An arginine on a helix of the target, a GIY-YIG domain-containing protein from the Terrabacteria group, sits in the middle of the site considered here. The binder is an antibody Fv with a heavy chain (HC) and a light chain (LC), each numbered sequentially as shown.

Target sequence: MIDTLHYVYIVRCKDDTLYTGYTTNVERRVAMHNAGKGARYTRARLPVVLMMSWQFASKGDALRTEYALKRYPRSQKLRLLASPDLLTQAMSVTDCTLE

Starting design: VH: QVQLQESGPGLVKPSQTLSLTCSFSGFSLSDDGFVAGWIRQPSGKGLEWLAHIYRSDNTNYNPSLKSRLTISKDTSKNQVSLKITSVTAADTAVYFCAHIDLMRFYFDYWGQGTLVTVSS VL: DIQMTQSTSSLSASVGDRVTITCRASQSINKRLNWYQQKPGKAVKLLIYYASKLQSGVPSRFSGSGSGTDYTLTISSLQQEDFATYFCQQNLSDAWTFGQGTKLEIK

Computed backbone of the complex, before any changes:
Amino acid sequence: MIDTLHYVYIVRCKDDTLYTGYTTNVERRVAMHNAGKGARYTRARLPVVLMMSWQFASKGDALRTEYALKRYPRSQKLRLLASPDLLTQAMSVTDCTLE
Amino acid sequence: QVQLQESGPGLVKPSQTLSLTCSFSGFSLSDDGFVAGWIRQPSGKGLEWLAHIYRSDNTNYNPSLKSRLTISKDTSKNQVSLKITSVTAADTAVYFCAHIDLMRFYFDYWGQGTLVTVSS
Amino acid sequence: DIQMTQSTSSLSASVGDRVTITCRASQSINKRLNWYQQKPGKAVKLLIYYASKLQSGVPSRFSGSGSGTDYTLTISSLQQEDFATYFCQQNLSDAWTFGQGTKLEIK
Repeated sequence: MIDTLHYVYIVRCKDDTLYTGYTTNVERRVAMHNAGKGARYTRARLPVVLMMSWQFASKGDALRTEYALKRYPRSQKLRLLASPDLLTQAMSVTDCTLE
Repeated sequence: QVQLQESGPGLVKPSQTLSLTCSFSGFSLSDDGFVAGWIRQPSGKGLEWLAHIYRSDNTNYNPSLKSRLTISKDTSKNQVSLKITSVTAADTAVYFCAHIDLMRFYFDYWGQGTLVTVSS
Repeated sequence: DIQMTQSTSSLSASVGDRVTITCRASQSINKRLNWYQQKPGKAVKLLIYYASKLQSGVPSRFSGSGSGTDYTLTISSLQQEDFATYFCQQNLSDAWTFGQGTKLEIK
């Protein structure tokens, strides 16, 4: 059985803002953004550049990670981009550390 | 106050499609982090998770039933729905809808349940 | 699928007793385990999440413990209102499963 892998990613937009999303295929999703067929936010701020992605075996774990990351302030997202293992450690410790 | 109310047909004939609707108050289906799903319980038996749906319309289905289940939501009516096709007597159960905490993945608010009987 | 087994289907106990209900997973679930209480005519109530964390509004006589494959729910001093059926549930996988339930009855 081939399991679908799930990803949370951060792209940098033309205006230097950061956008967080979920996908099963990072390359395809970034291409979709840059073709103007992605989220409303990124369509106004093309092109976008992939900065980082994290892989999950569980769709649920990916979706709750995306939710948590979208609420990070820019400074915290930049710390993650500099030290990507911080997200893996934070999300794997316990569910209640995200409160 | 969070309230969930199931609505269903009561009686369904074998081979037909069972349709259930859950109405939410106290949460909006458009809220970021919204998750809800369905659980059933045959008389005198345990709980069986059926499906859940995220705000984004991502879904998860019980693998043993996946070919017969469809979960959907209608944001304008603030409702989540479940369809089960080709029902048999084995689908007779009390059906619960429940809200799901996204961050901790537990069922934090449950409806009272609605009995569906599959009988000729 | 991760199977959850509550080997005891029914327990008899008296008010004041200490009661332990067990739940075993078919594989390690890293404390991704919740406990629920069901009474006839009442909405199902979450008691414990992440194996050991007490949900708001749940009496402190309830506690949970365990790791890996083996988990327990403990009621330290049983009250009349605690006679109910208790279910464990794993949320490690995307295919959530419950134990069969343990019915706690008055002796």

That arginine is target Arg64, and its helix also presents Lys59, Gly60, Asp61, Leu63, Tyr67 and Arg71. Each mutant is made from, and compared with, the best design so far, called the incumbent. All structures and binding effects are computed predictions, not experimental measurements.

## Mutant 1

What happens when LC Y50D and LC D94Y are made together? The pair is expected to reduce affinity greatly. LC Tyr50 only grazes target Asp95, whereas LC Asp94 hydrogen-bonds to target Ser58 and the backbone of Lys59 and Gly60. The mutant cannot be placed reliably. Losing those bonds is a plausible cause, but the two changes are not separated.

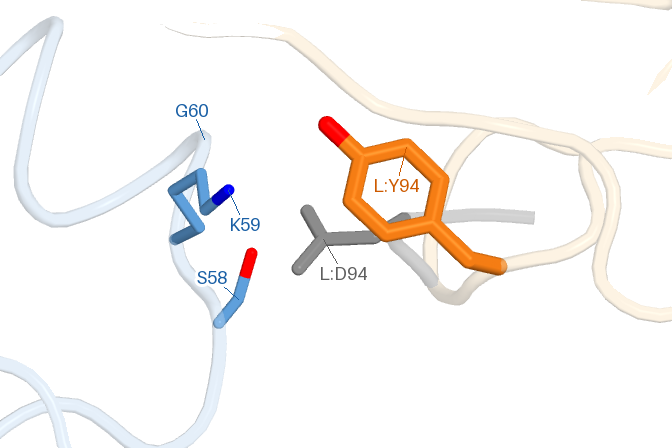
LC D94Y laid onto the incumbent's pose, with the old side chain gray, the new one orange, and target Ser58, Lys59 and Gly60 blue. Dashes in these pictures mark polar contacts in a single prediction; some don't hold up in repeat predictions, and the text doesn't count them.

## Mutant 2

How does HC D32V fare? It is far inferior by the score. HC Asp32, in CDR-H1, forms a salt bridge with target Arg71. Valine has no charge to offer, which probably explains why no dependable pose emerges.

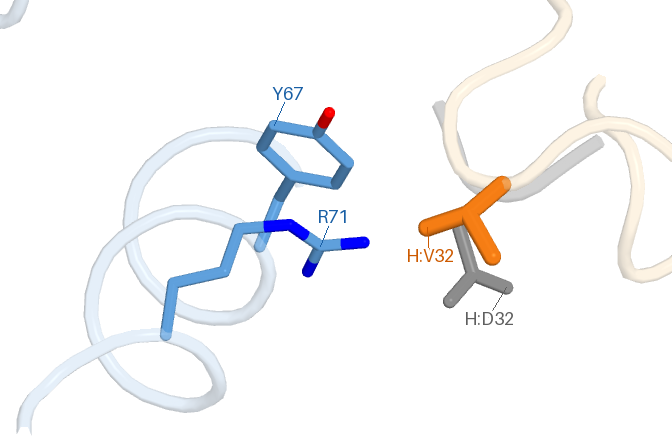
HC D32V laid onto the incumbent's pose, near target Tyr67 and Arg71.

## Mutant 3

What does HC Y54I do? A large drop in affinity is expected. HC Tyr54, in CDR-H2, rests against target Leu63, and with isoleucine the binding mode becomes uncertain. Isoleucine is hydrophobic too, so the ring's reach and flat face may be what matters.

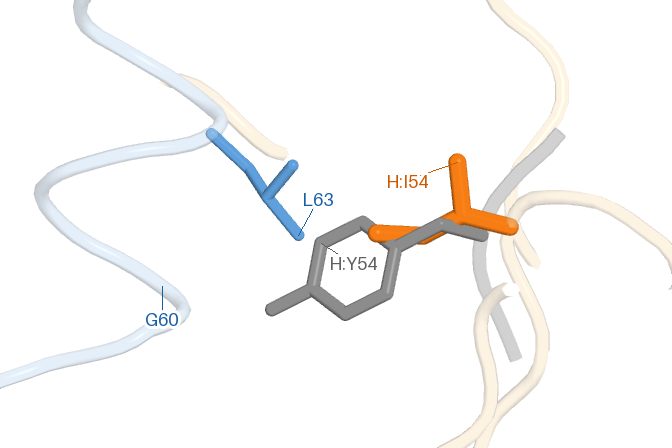
HC Y54I laid onto the incumbent's pose, near target Gly60 and Leu63.

## Mutant 4

What follows from HC M103L with HC R104S? This mutant is much inferior by the score. In CDR-H3, Met103 hydrogen-bonds through its backbone to target Arg64 and lies against target Tyr67 and Leu98, while HC Arg104 meets target Glu99. No trustworthy pose remains. Branched leucine might fit less well than flexible methionine, but either change could be responsible.

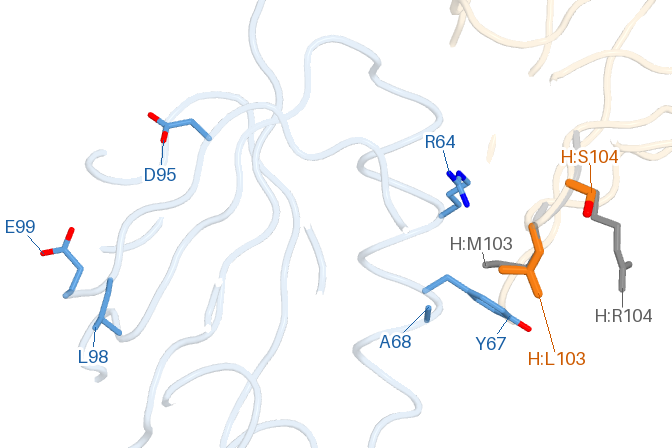
HC M103L and R104S, with target Arg64, Tyr67, Leu98 and Glu99.

## Mutant 5

What is the effect of HC F105L? It is expected to enhance affinity, and the mutant becomes the incumbent. Leucine at this CDR-H3 position contacts target Gly60 and Arg64, just as phenylalanine does. Elsewhere, LC Asp94 loses its hydrogen bond to target Ser58. The smaller side chain may sit more comfortably against the helix, though the contacts alone do not explain the gain.

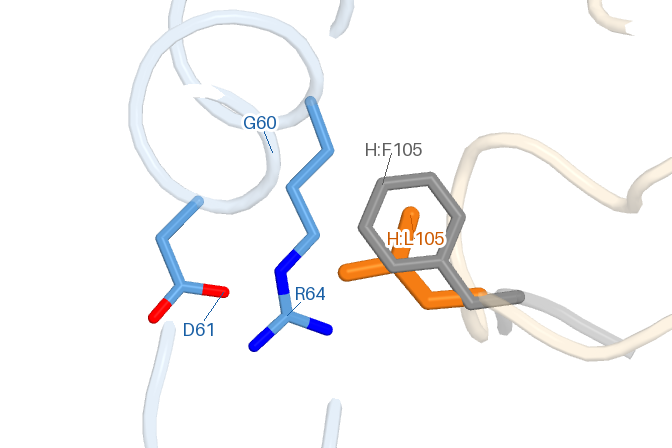
HC F105L, with target Gly60, Asp61 and Arg64.

## Mutant 6

How does LC D94S compare? By the score it is far inferior. LC Asp94, in CDR-L3, hydrogen-bonds to the backbone of target Lys59 and Gly60, while the serine mutant has no convincing placement. Those target residues begin the helix, where exposed backbone NH groups generally welcome a negative charge. Short, neutral serine is probably a poor substitute.

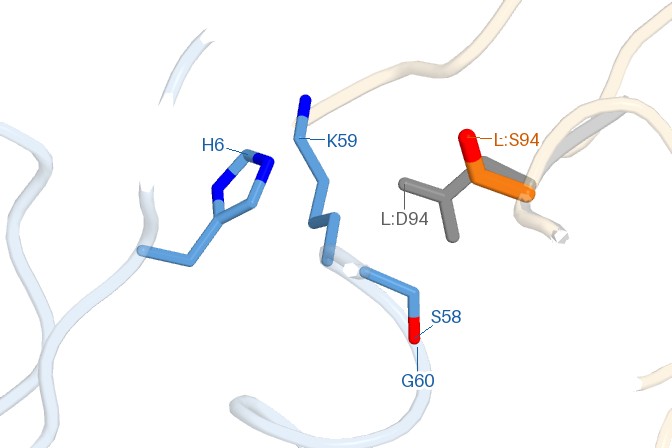
LC D94S laid onto the incumbent's pose, near target Ser58, Lys59 and Gly60.

## Mutant 7

What comes of combining HC G33F and HC L102M? Together they are expected to reduce affinity sharply. HC Gly33 just brushes target Tyr67, and HC Leu102 nestles against target Arg64 and Tyr67. The mutant's pose is unresolved. A ring in place of glycine could crowd the site or distort CDR-H1, although methionine may share the blame.

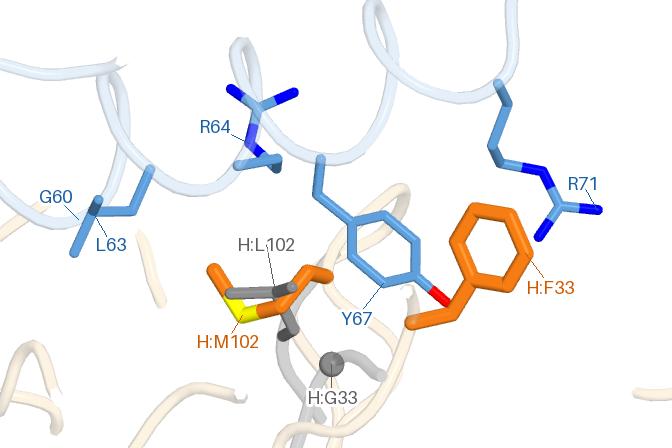
HC G33F and L102M, with target Leu63, Arg64, Tyr67 and Arg71.

## Mutant 8

Where does LC R32A rank? It is markedly inferior by the score. LC Arg32, in CDR-L1, forms a salt bridge with target Asp61 but also lies near the positive target Arg64. Alanine removes both attraction and repulsion, leaving no reliable pose. The salt bridge appears to outweigh the cost of the neighboring like charge.

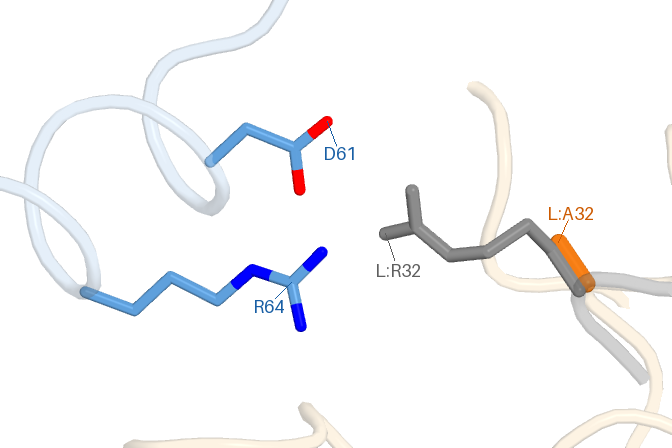
LC R32A laid onto the incumbent's pose, near target Asp61 and Arg64.

## Mutant 9

What happens with HC M103R plus HC R104N? The mutant is superior by the score, so both changes carry forward. In the outgoing incumbent, HC Met103 lies against target Arg64 and Tyr67, and HC Arg104 against target Leu98. HC Arg103 keeps the backbone hydrogen bond to Arg64 and the packing with Tyr67, while HC Asn104 makes no lasting contact. The pose also shifts, and this comparison alone cannot credit either change.

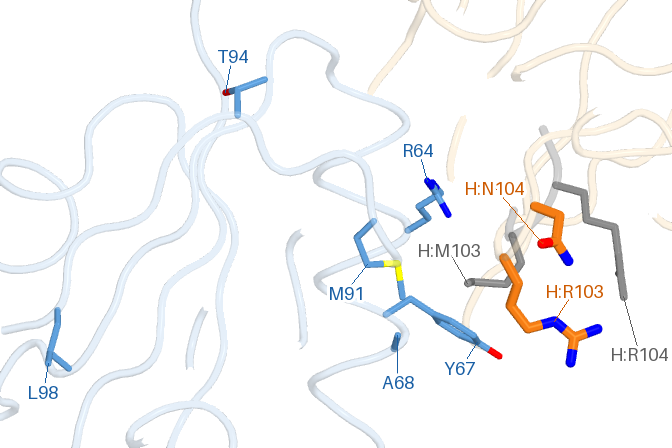
HC M103R and R104N, with target Arg64, Tyr67, Met91 and Leu98.

## Mutant 10

What do HC T59D and LC D94L do together? They are expected to reduce affinity substantially. In the incumbent, the backbone of HC Thr59 hydrogen-bonds to target Lys59, and LC Asp94 holds the start of the helix. The mutant adopts a different pose, with HC Asp59 skimming target Lys14 and LC Leu94 skimming target Pro47. Leucine's inability to replace the aspartate's hydrogen bonds may contribute, but its effect is not isolated.

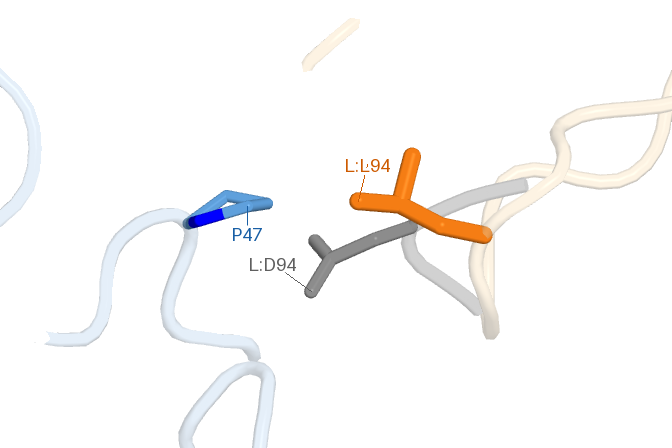
LC D94L near target Pro47, with the incumbent laid onto the new pose.

## Mutant 11

How does HC R103M, a return to methionine, turn out? Predicted affinity is about unchanged, and the incumbent keeps HC Arg103. Both residues hydrogen-bond through their backbone to target Arg64 and lean on target Tyr67, with methionine also reaching target Ala68. Either long, flexible side chain seems to serve, which suggests that mutant 9 owes its gain mainly to HC R104N.

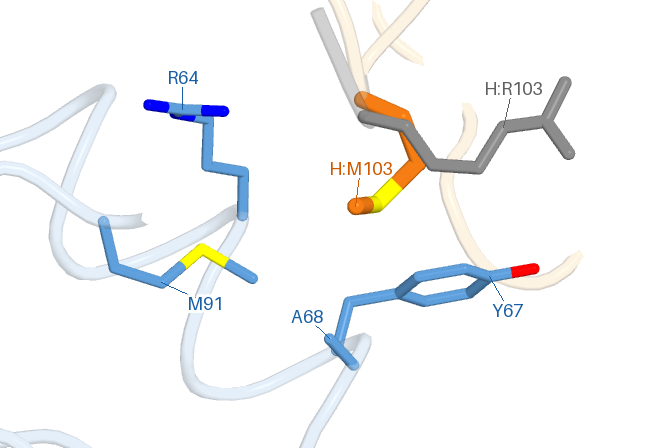
HC R103M, with target Arg64, Tyr67, Ala68 and Met91.

## Mutant 12

What results from HC N58W? The change is expected to reduce affinity by a wide margin. HC Asn58, in CDR-H2, fits against target Lys59 and Leu63. Tryptophan yields no credible pose, perhaps because its bulky rings cannot fit the same space.

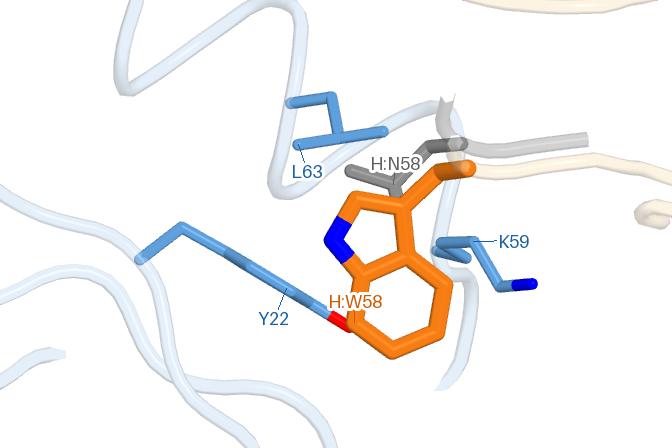
HC N58W, with target Tyr22, Lys59 and Leu63.

## Mutant 13

What does HC L105F, a return to phenylalanine, do in this background? It is inferior by the score, so leucine stays. Both side chains contact target Gly60 and Arg64, and LC Asp94 regains its hydrogen bond to target Ser58. As mutant 5 also suggests, fit at HC position 105 seems to count for more than that bond.

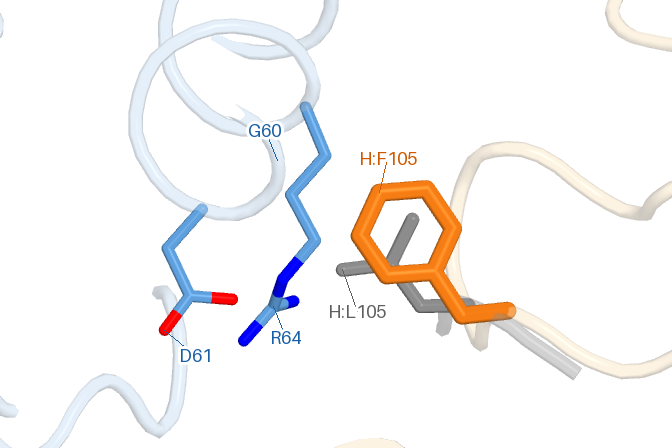
HC L105F, with target Gly60, Asp61 and Arg64.

## Mutant 14

How does LC L92A fare? Reduced affinity is expected. LC Leu92, in CDR-L3, makes only glancing contact with target Ser58 and Asp61, and alanine makes none that persists. So small a loss hardly explains the result, and leucine may instead help support the loop.

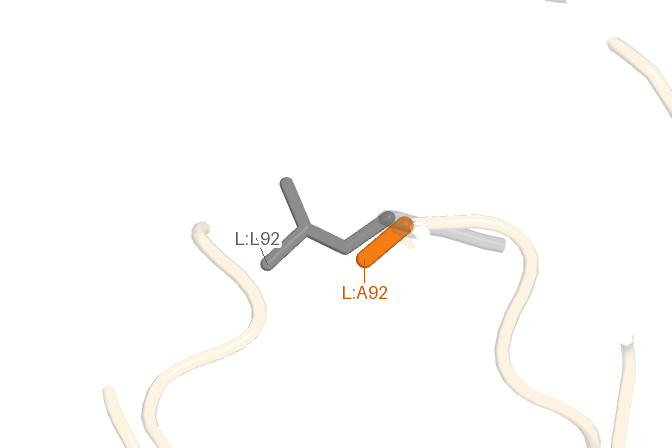
LC L92A, with no target residue close enough to be drawn.

## Mutant 15

What is the effect of HC L102I? It is expected to enhance affinity, and the mutant becomes the incumbent. Both isomers rest against target Arg64 and Tyr67, so the contacts offer no clear reason. Branching nearer the backbone may improve the fit or steady CDR-H3.

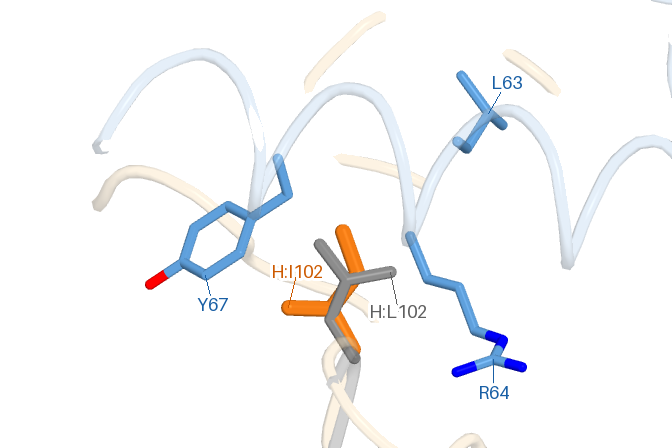
HC L102I, with target Leu63, Arg64 and Tyr67.

## What the target wants

Mutant 15 is the best design overall and is far superior to the start by the score. It carries HC L102I, M103R, R104N and F105L.

Final design: VH: QVQLQESGPGLVKPSQTLSLTCSFSGFSLSDDGFVAGWIRQPSGKGLEWLAHIYRSDNTNYNPSLKSRLTISKDTSKNQVSLKITSVTAADTAVYFCAHIDIRNLYFDYWGQGTLVTVSS VL: DIQMTQSTSSLSASVGDRVTITCRASQSINKRLNWYQQKPGKAVKLLIYYASKLQSGVPSRFSGSGSGTDYTLTISSLQQEDFATYFCQQNLSDAWTFGQGTKLEIK

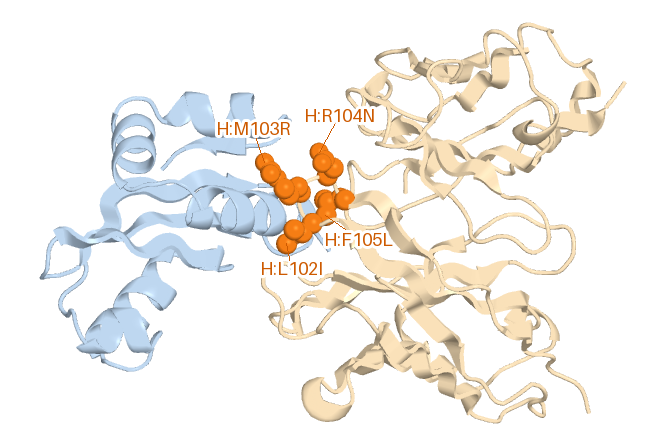
The final complex, with the target pale blue, the binder pale orange, and side chains that differ from the start as orange spheres.

The predictions favor matched charges along the target helix: HC Asp32 for target Arg71, LC Arg32 for target Asp61, and LC Asp94 for the backbone of target Lys59 and Gly60. Beside target Leu63, they favor aromatic HC Tyr54 and compact HC Asn58, with the backbone of HC Thr59 bonding to target Lys59.

Around target Arg64 and Tyr67, they prefer isoleucine to leucine at HC 102, accept arginine or methionine at HC 103, and prefer leucine to phenylalanine at HC 105. Asparagine appears preferable to arginine at HC 104, and leucine to alanine at LC 92, despite little direct contact. They argue against neutralizing the charged anchors, replacing the ring at HC 54 with isoleucine, or putting a bulky side chain at HC 58.